# Designing a nanobody against UPF0235 protein BHK69_03685

The target is UPF0235 protein BHK69_03685 from Alphaproteobacteria, or possibly one domain of it.

Target sequence: MPAWRESPDGLLLSVRLTPRGGRDGLDGVETLADGREVLKVRVRASPSDGEANAALVALLAKLLGLPRSRVTLVAGASARSKTVLLEGDSATLLARLAAFLAAG

The site centres on the target's C-terminal helix, from Ala91 to Ala103, with nearby strand and loop residues including Pro2, Trp4 and Val29.

Starting nanobody: QVQLQESGGGVVGPGGSLRLACAFSGRISDNYFLAWFRQTPGEERDFVAAILLGSGAVSYGDFVEGRFTITRDNAKNTVNLQMNFLKPEDTADYYCAAFDKRRLNPRNAYWGQGTQVTVSS

All structures and changes in binding described here come from computation, and none has been checked by experiment. Residues are numbered sequentially along each chain, without an antibody scheme. Every mutation is in the binder, and each mutant is compared with the reference, the best design so far. The first reference is the starting nanobody, which cannot be placed reliably on the target.

## Mutant 1

Q: I need a binder at least as good as the reference. Does p.Leu52Lys/p.Leu104Gln clear that bar?

A: No, it is predicted to fall short. Leucines in CDR2 and CDR3 become polar, but neither design has a dependable pose, so contacts cannot explain the loss. The reference stays.

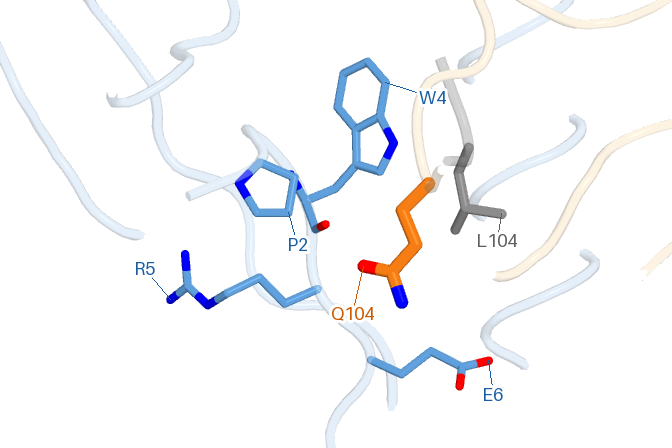
Close-up of p.Leu104Gln, with the old binder laid onto the new pose, the old side chain gray, the new one orange, and target Pro2, Trp4, Arg5 and Glu6 blue. These views use one predicted model apiece and draw its polar contacts as dashes; the text follows the consensus of the predictions, so the two can differ.

## Mutant 2

Q: What does p.Leu52Val/p.Phe99Ser/p.Lys101Val do to affinity?

A: It reduces predicted affinity. All three side chains shrink, and CDR3 loses a ring and a positive charge. Placement remains uncertain, leaving the cause open, and the mutations are dropped.

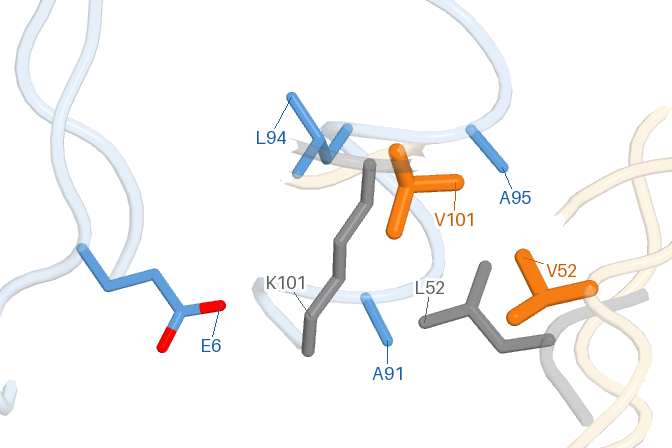
The p.Lys101Val/p.Leu52Val mutations with target Glu6, Ala91, Leu94 and Ala95.

## Mutant 3

Q: Would p.Phe33Ile/p.Ser55Thr/p.Ser59Lys be a step backward?

A: Yes, modelled binding worsens. CDR1 loses a ring while CDR2 gains a methyl group and a charge, again with no trustworthy contacts to interpret. The starting design remains the reference.

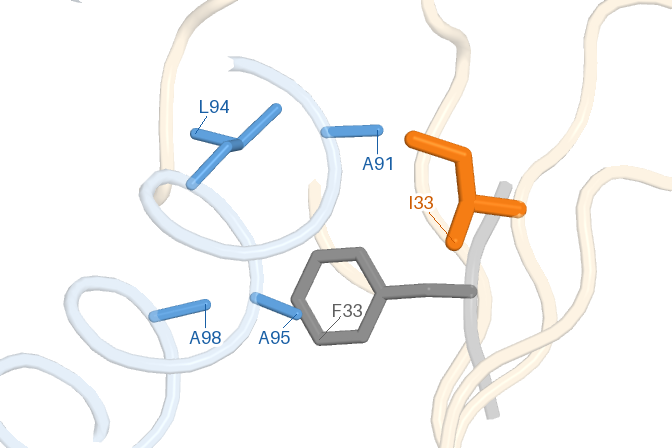
The p.Phe33Ile mutation with target Ala91, Leu94, Ala95 and Ala98.

## Mutant 4

Q: Up, down or flat: binding after p.Ser59Thr/p.Asn108Tyr?

A: Up, by prediction. The binder now takes a defined position, with Thr59 in CDR2 resting against target Thr92, while Tyr108 in CDR3 makes no lasting contact. Threonine's added methyl group may help packing, but neither mutation is tested alone. Both carry forward.

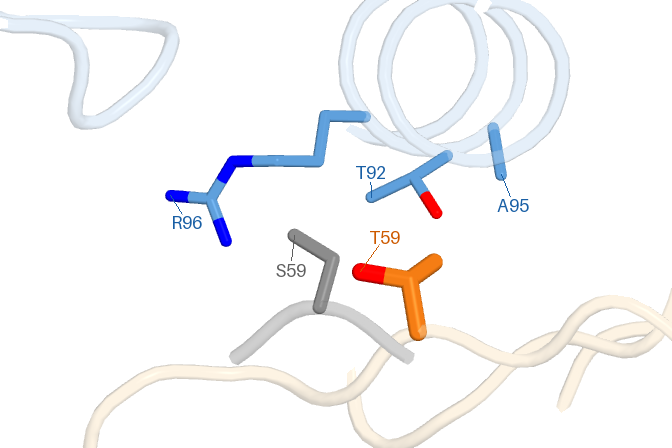
The p.Ser59Thr mutation with target Thr92, Ala95 and Arg96.

## Mutant 5

Q: Does p.Arg102Tyr/p.Asn105Gly/p.Pro106Ala undermine what the reference does well?

A: No, it builds on it, with a large predicted gain. Binder Arg102 only grazes target Pro2, Trp4 and Glu37, whereas Tyr102 lies against Pro2 and Trp4, whose rings suit an aromatic partner. Binder position 105 shifts its faint contact from target Val29 to Leu101 and Ala102. Binder Pro106 leans on those last two residues, while Ala106 forms a hydrogen bond between its backbone and that of target Leu101. Proline lacks a backbone NH, which may explain the difference.

Elsewhere, binder Phe37, Phe99 and Leu104 gain packing against target Ala103, Ala99 and Leu101, respectively. Binder Leu104 leaves target Trp4, and target Ala102 loses a hydrogen bond from binder Arg45 and packing from binder Trp111. The credit cannot be divided, and all three mutations enter the reference.

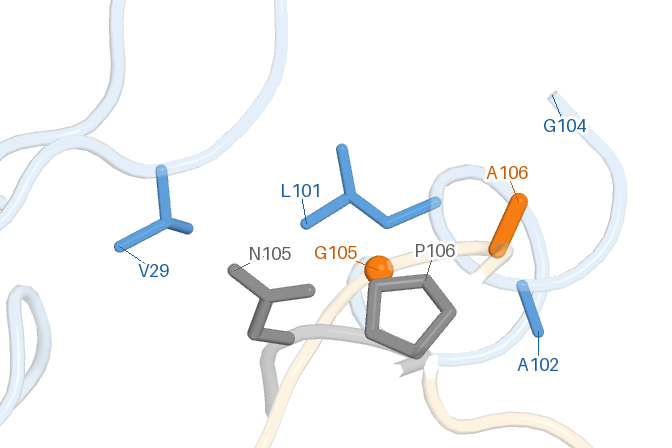
The p.Pro106Ala/p.Asn105Gly mutations with target Val29, Leu101, Ala102 and Gly104.

## Mutant 6

Q: Is p.Leu34Ile/p.Val58Thr/p.Asp100Ser a gain or a loss, in your view?

A: Seemingly neither; the prediction is a wash. Binder positions 34 and 100 have no stable target contact before or after, and the similarly shaped valine and threonine at 58 both just brush target Thr92. Binder Tyr102 loses its packing against target Pro2. The reference stays.

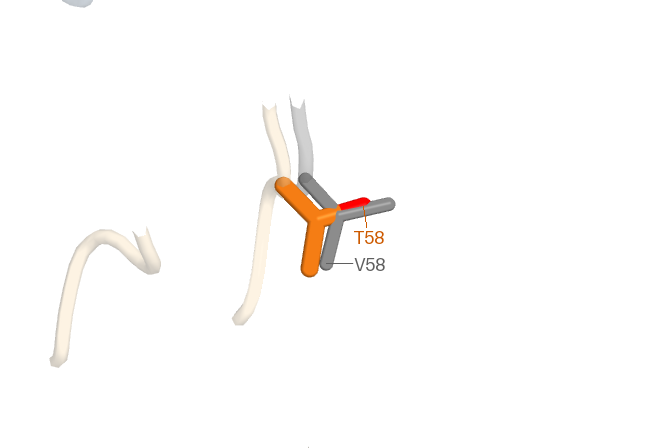
The p.Val58Thr mutation, with no target residue near enough to draw.

## Mutant 7

Q: Does p.Phe33Asp/p.Ala57Gly/p.Tyr102Phe at least match the reference?

A: No, it is predicted to fall far short. In the reference, binder Phe33 covers target Leu94, Ala95 and Ala98, a nonpolar patch likely to disfavor charged aspartate. The mutant, which cannot be placed reliably, also lacks the Ala57 methyl near target Ala91 and the Tyr102 hydroxyl, so the cause may be shared. None is kept.

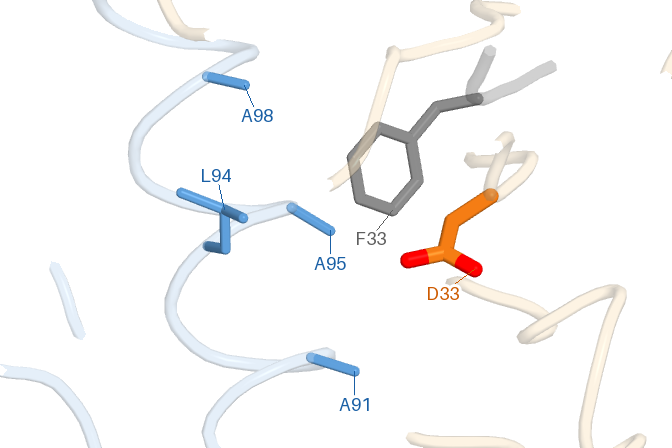
The p.Phe33Asp mutation with target Ala91, Leu94, Ala95 and Ala98.

## Mutant 8

Q: How does p.Val58Tyr/p.Tyr102Ile/p.Ala106Ser affect affinity?

A: It sharply reduces computed affinity. Binder Ile102 still meets target Trp4 but misses Pro2, suggesting that a broad ring spans the pair better. Binder position 58 loses its light touch on target Thr92, and Ser106 keeps the backbone bond while adding packing against target Ala102. The set is discarded.

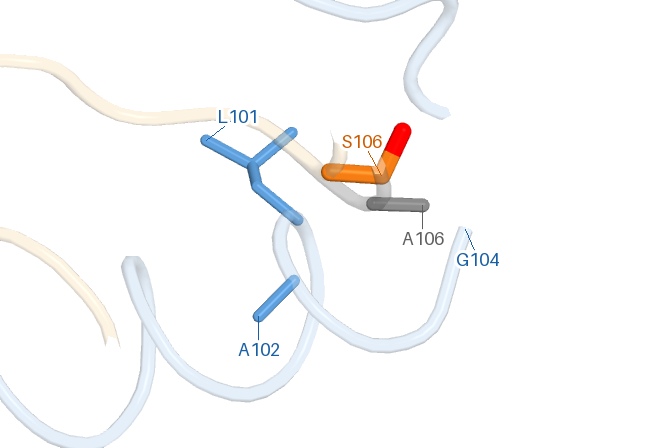
The p.Ala106Ser mutation with target Leu101, Ala102 and Gly104.

## Mutant 9

Q: Would p.Ser29Asp/p.Thr59Ala/p.Asp100Ser set this binder back?

A: No, it is a predicted step forward. Binder Thr59 contacts target Thr92 and Ala95; Ala59 keeps only Thr92, but the backbone of neighboring Val58 gains a hydrogen bond to that residue. The smaller side chain may let CDR2 settle closer. Binder positions 29 and 100 make no persistent contact in either design, though they could act indirectly. All three mutations carry forward.

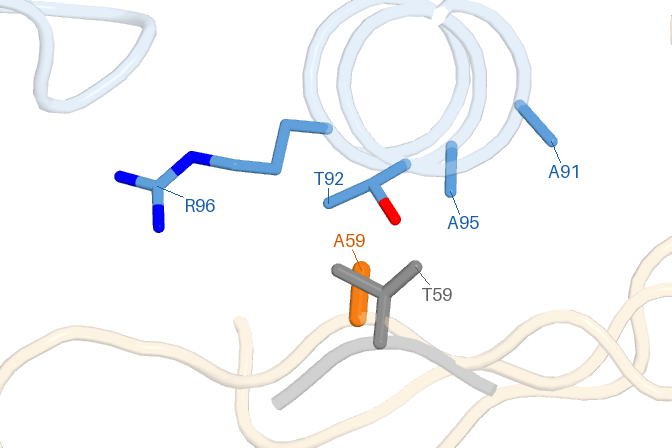
The p.Thr59Ala mutation with target Ala91, Thr92, Ala95 and Arg96.

## Mutant 10

Q: Is binding up, down or flat after p.Ala106Ile/p.Ala109Val?

A: Far down, in the model. Binder Ile106 retains the backbone bond to target Leu101 and adds contact with Ala102, which binder position 109 touches before and after. However, binder Phe99 loses target Ala99, so the branched side chains may be pushing CDR3 off the helix. Neither is kept.

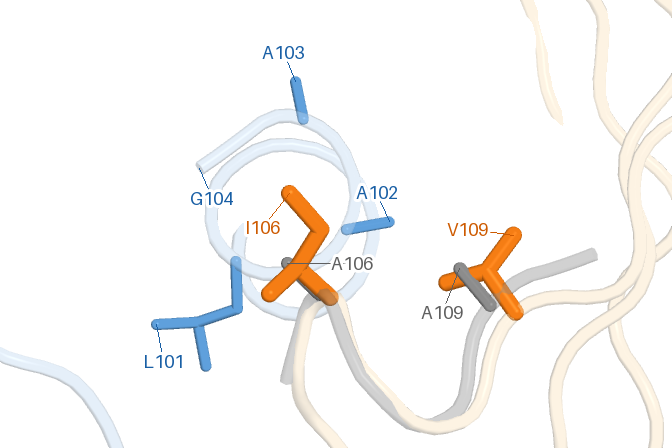
The p.Ala106Ile/p.Ala109Val mutations with target Leu101, Ala102, Ala103 and Gly104.

## Mutant 11

Q: Does p.Phe99Ser/p.Gly105Thr undermine the reference's strengths?

A: Yes, it severely undermines predicted binding, leaving no dependable pose. Serine is probably too small and polar to replace binder Phe99 across target Ala98, Ala99 and Ala102. Threonine may also restrict the loop where binder Gly105 skims target Leu101 and Ala102. The reference stays.

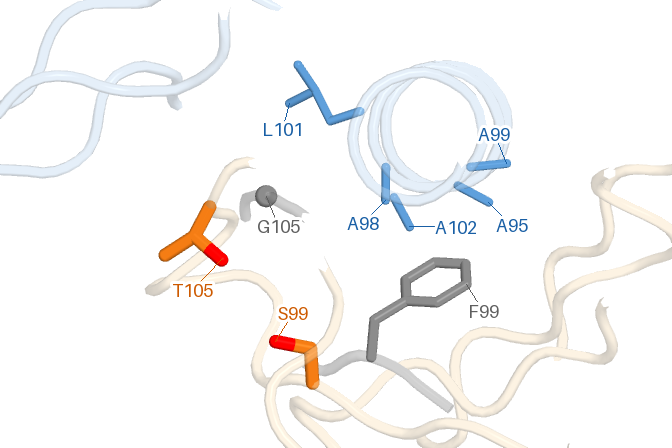
The p.Phe99Ser/p.Gly105Thr mutations with target Ala98, Ala99, Leu101 and Ala102.

## Mutant 12

Q: Would you call p.Ala57Leu/p.Ala106Leu a gain or a loss?

A: Seemingly a large loss, as computed, and placement becomes uncertain. In the reference, binder Ala57 grazes target Ala91 and binder Ala106 bonds to the backbone of target Leu101. Leucine may be too bulky at either spot. Both mutations are dropped.

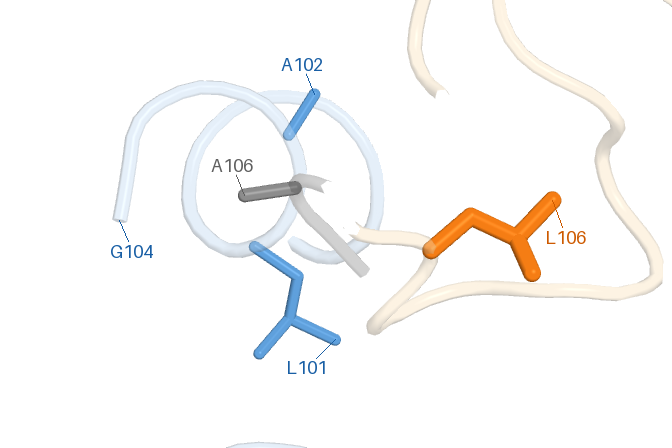
The p.Ala106Leu mutation, laid onto the reference pose, with target Leu101, Ala102 and Gly104.

## Mutant 13

Q: With the reference as the bar, does p.Ala50Trp/p.Gly105Tyr clear it?

A: No, it is predicted to miss by a wide margin. Binder Ala50 lightly touches target Ala95, as binder Gly105 does target Leu101 and Ala102. Large rings here yield no reliable pose, suggesting that faint contact need not mean spare room. Neither is kept.

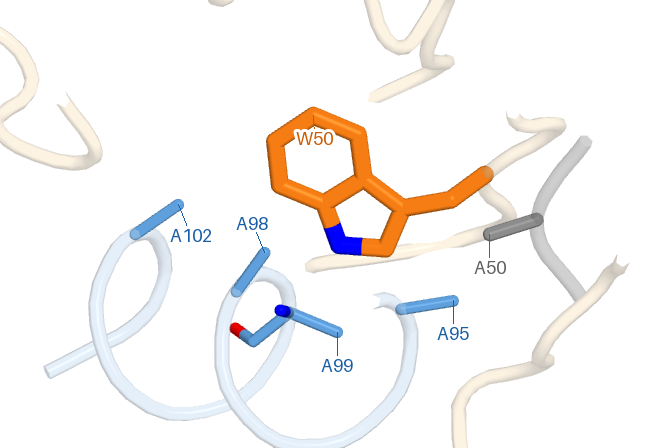
The p.Ala50Trp mutation with target Ala95, Ala98, Ala99 and Ala102.

## Mutant 14

Q: What happens to affinity with p.Phe33Val/p.Ala59Phe/p.Phe99Lys?

A: Predicted affinity falls steeply, and the binder sits differently. Its Phe59 lies on another target patch, including Leu11, Leu12 and Leu85. Binder Val33 brushes target Thr72 and Val74, and binder Lys99 hydrogen-bonds to the backbone of target Leu73. Losing both helix-covering rings, crowding position 59, or both may displace the binder. The reference stays.

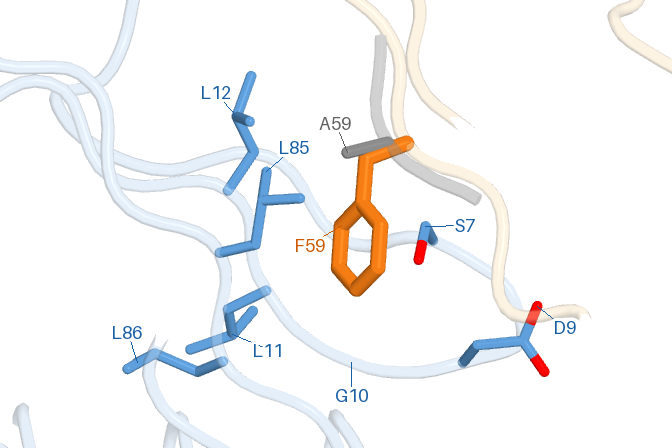
The p.Ala59Phe mutation, with the old binder laid onto the new pose, beside target Ser7, Asp9, Leu11, Leu12 and Leu85.

## Mutant 15

Q: Is p.Phe99Trp/p.Leu104Asp/p.Ala106Trp a step backward?

A: Yes, modelled binding worsens greatly, with no trustworthy placement. Binder Leu104 normally nestles against target Ala98 and Leu101, unpromising surroundings for a charge. The tryptophans may also overfill the spaces that binder Phe99 and Ala106 occupy along the helix. All three are discarded.

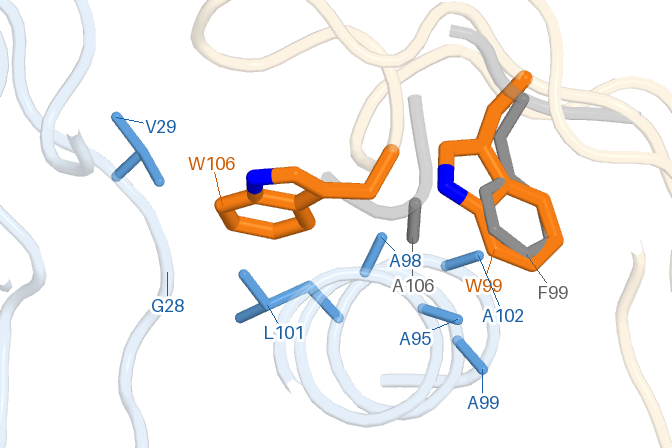
The p.Ala106Trp/p.Phe99Trp mutations, laid onto the reference pose, with target Val29, Ala98, Ala99, Leu101 and Ala102.

## Mutant 16

Q: Up, down or flat: binding with p.Phe99Leu/p.Gly105Leu?

A: Sharply down, by prediction, and the pose is unresolved. Leucine at binder position 99 is nonpolar but may cover the target's alanines less well than a flat ring. Alternatively, replacing binder Gly105 could account for the whole loss. Neither carries forward.

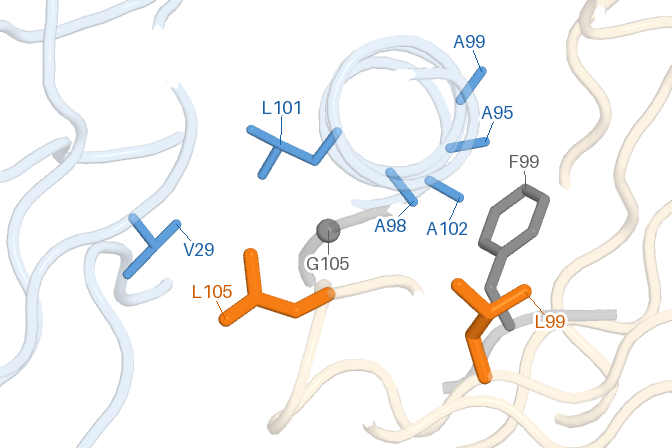
The p.Phe99Leu/p.Gly105Leu mutations with target Val29, Ala98, Ala99, Leu101 and Ala102.

## Mutant 17

Q: Does p.Asp30Ser/p.Phe33Tyr/p.Phe99Tyr undercut the reference?

A: No, it is predicted to keep pace. Binder Tyr33 keeps packing against target Leu94 and Ala95, loses Ala98, and hydrogen-bonds to the backbones of Ala91 and Ala95. Binder Tyr99 preserves phenylalanine's packing and also bonds to the backbone of target Ala95. Binder position 30 still has no steady partner.

Binder Phe47 and Leu104 gain contact with target Arg96 and Val29, respectively, but binder Tyr60 loses its backbone bond to Arg96. Gains and losses may cancel, and the reference stays.

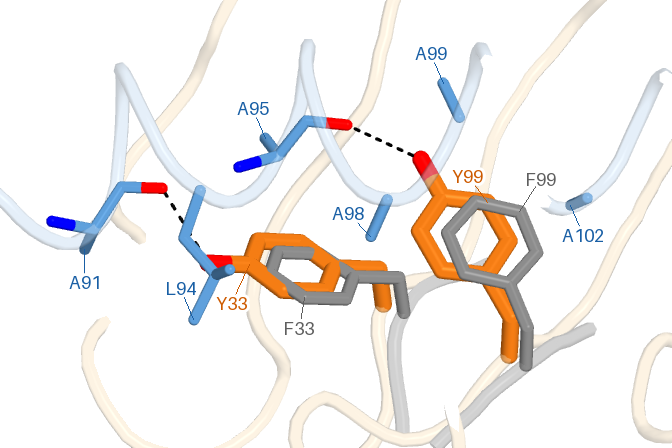
The p.Phe99Tyr/p.Phe33Tyr mutations with target Ala91, Leu94, Ala95, Ala98, Ala99 and Ala102.

## The resulting design

Mutant 9 is the best overall, with far better predicted binding than the start. It carries p.Ser29Asp/p.Ser59Ala/p.Asp100Ser/p.Arg102Tyr/p.Asn105Gly/p.Pro106Ala/p.Asn108Tyr.

Final sequence: QVQLQESGGGVVGPGGSLRLACAFSGRIDDNYFLAWFRQTPGEERDFVAAILLGSGAVAYGDFVEGRFTITRDNAKNTVNLQMNFLKPEDTADYYCAAFSKYRLGARYAYWGQGTQVTVSS

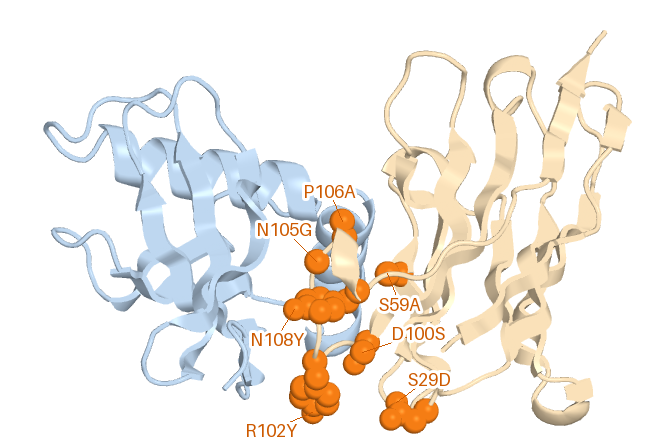
The whole final complex, with the target pale blue, the binder pale orange, and side chains that differ from the start as orange spheres.

## What this target wants from a binder

Every mutant combines mutations, so preferences at single positions are inferences. The predictions favor aromatic rings at binder positions 33 and 99 over the target's alanine-rich helix, with paired phenylalanines and paired tyrosines faring similarly. They also favor binder Tyr102 against target Pro2 and Trp4, and nonpolar Leu104 against target Ala98 and Leu101.

Small side chains are favored where the binder draws close: Gly105, Ala106 and Ala109 near the helix's end, and Ala59 near its start. These accompany hydrogen bonds from the binder's backbone to target Leu101 and Thr92.

Binder Lys101 adds contacts with target Trp4 and Leu94. The framework also takes part, though no mutant tests these positions: its Phe37 and Phe47 lie against the helix, while its Tyr60 backbone and Asp62 side chain hold target Arg96 through a hydrogen bond and a salt bridge.

The predictions disfavor charge at binder positions 33, 99 and 104, loss of the rings at 33, 99 and 102, and added bulk at 105 and 106, and possibly at 50, 57, 59 and 109.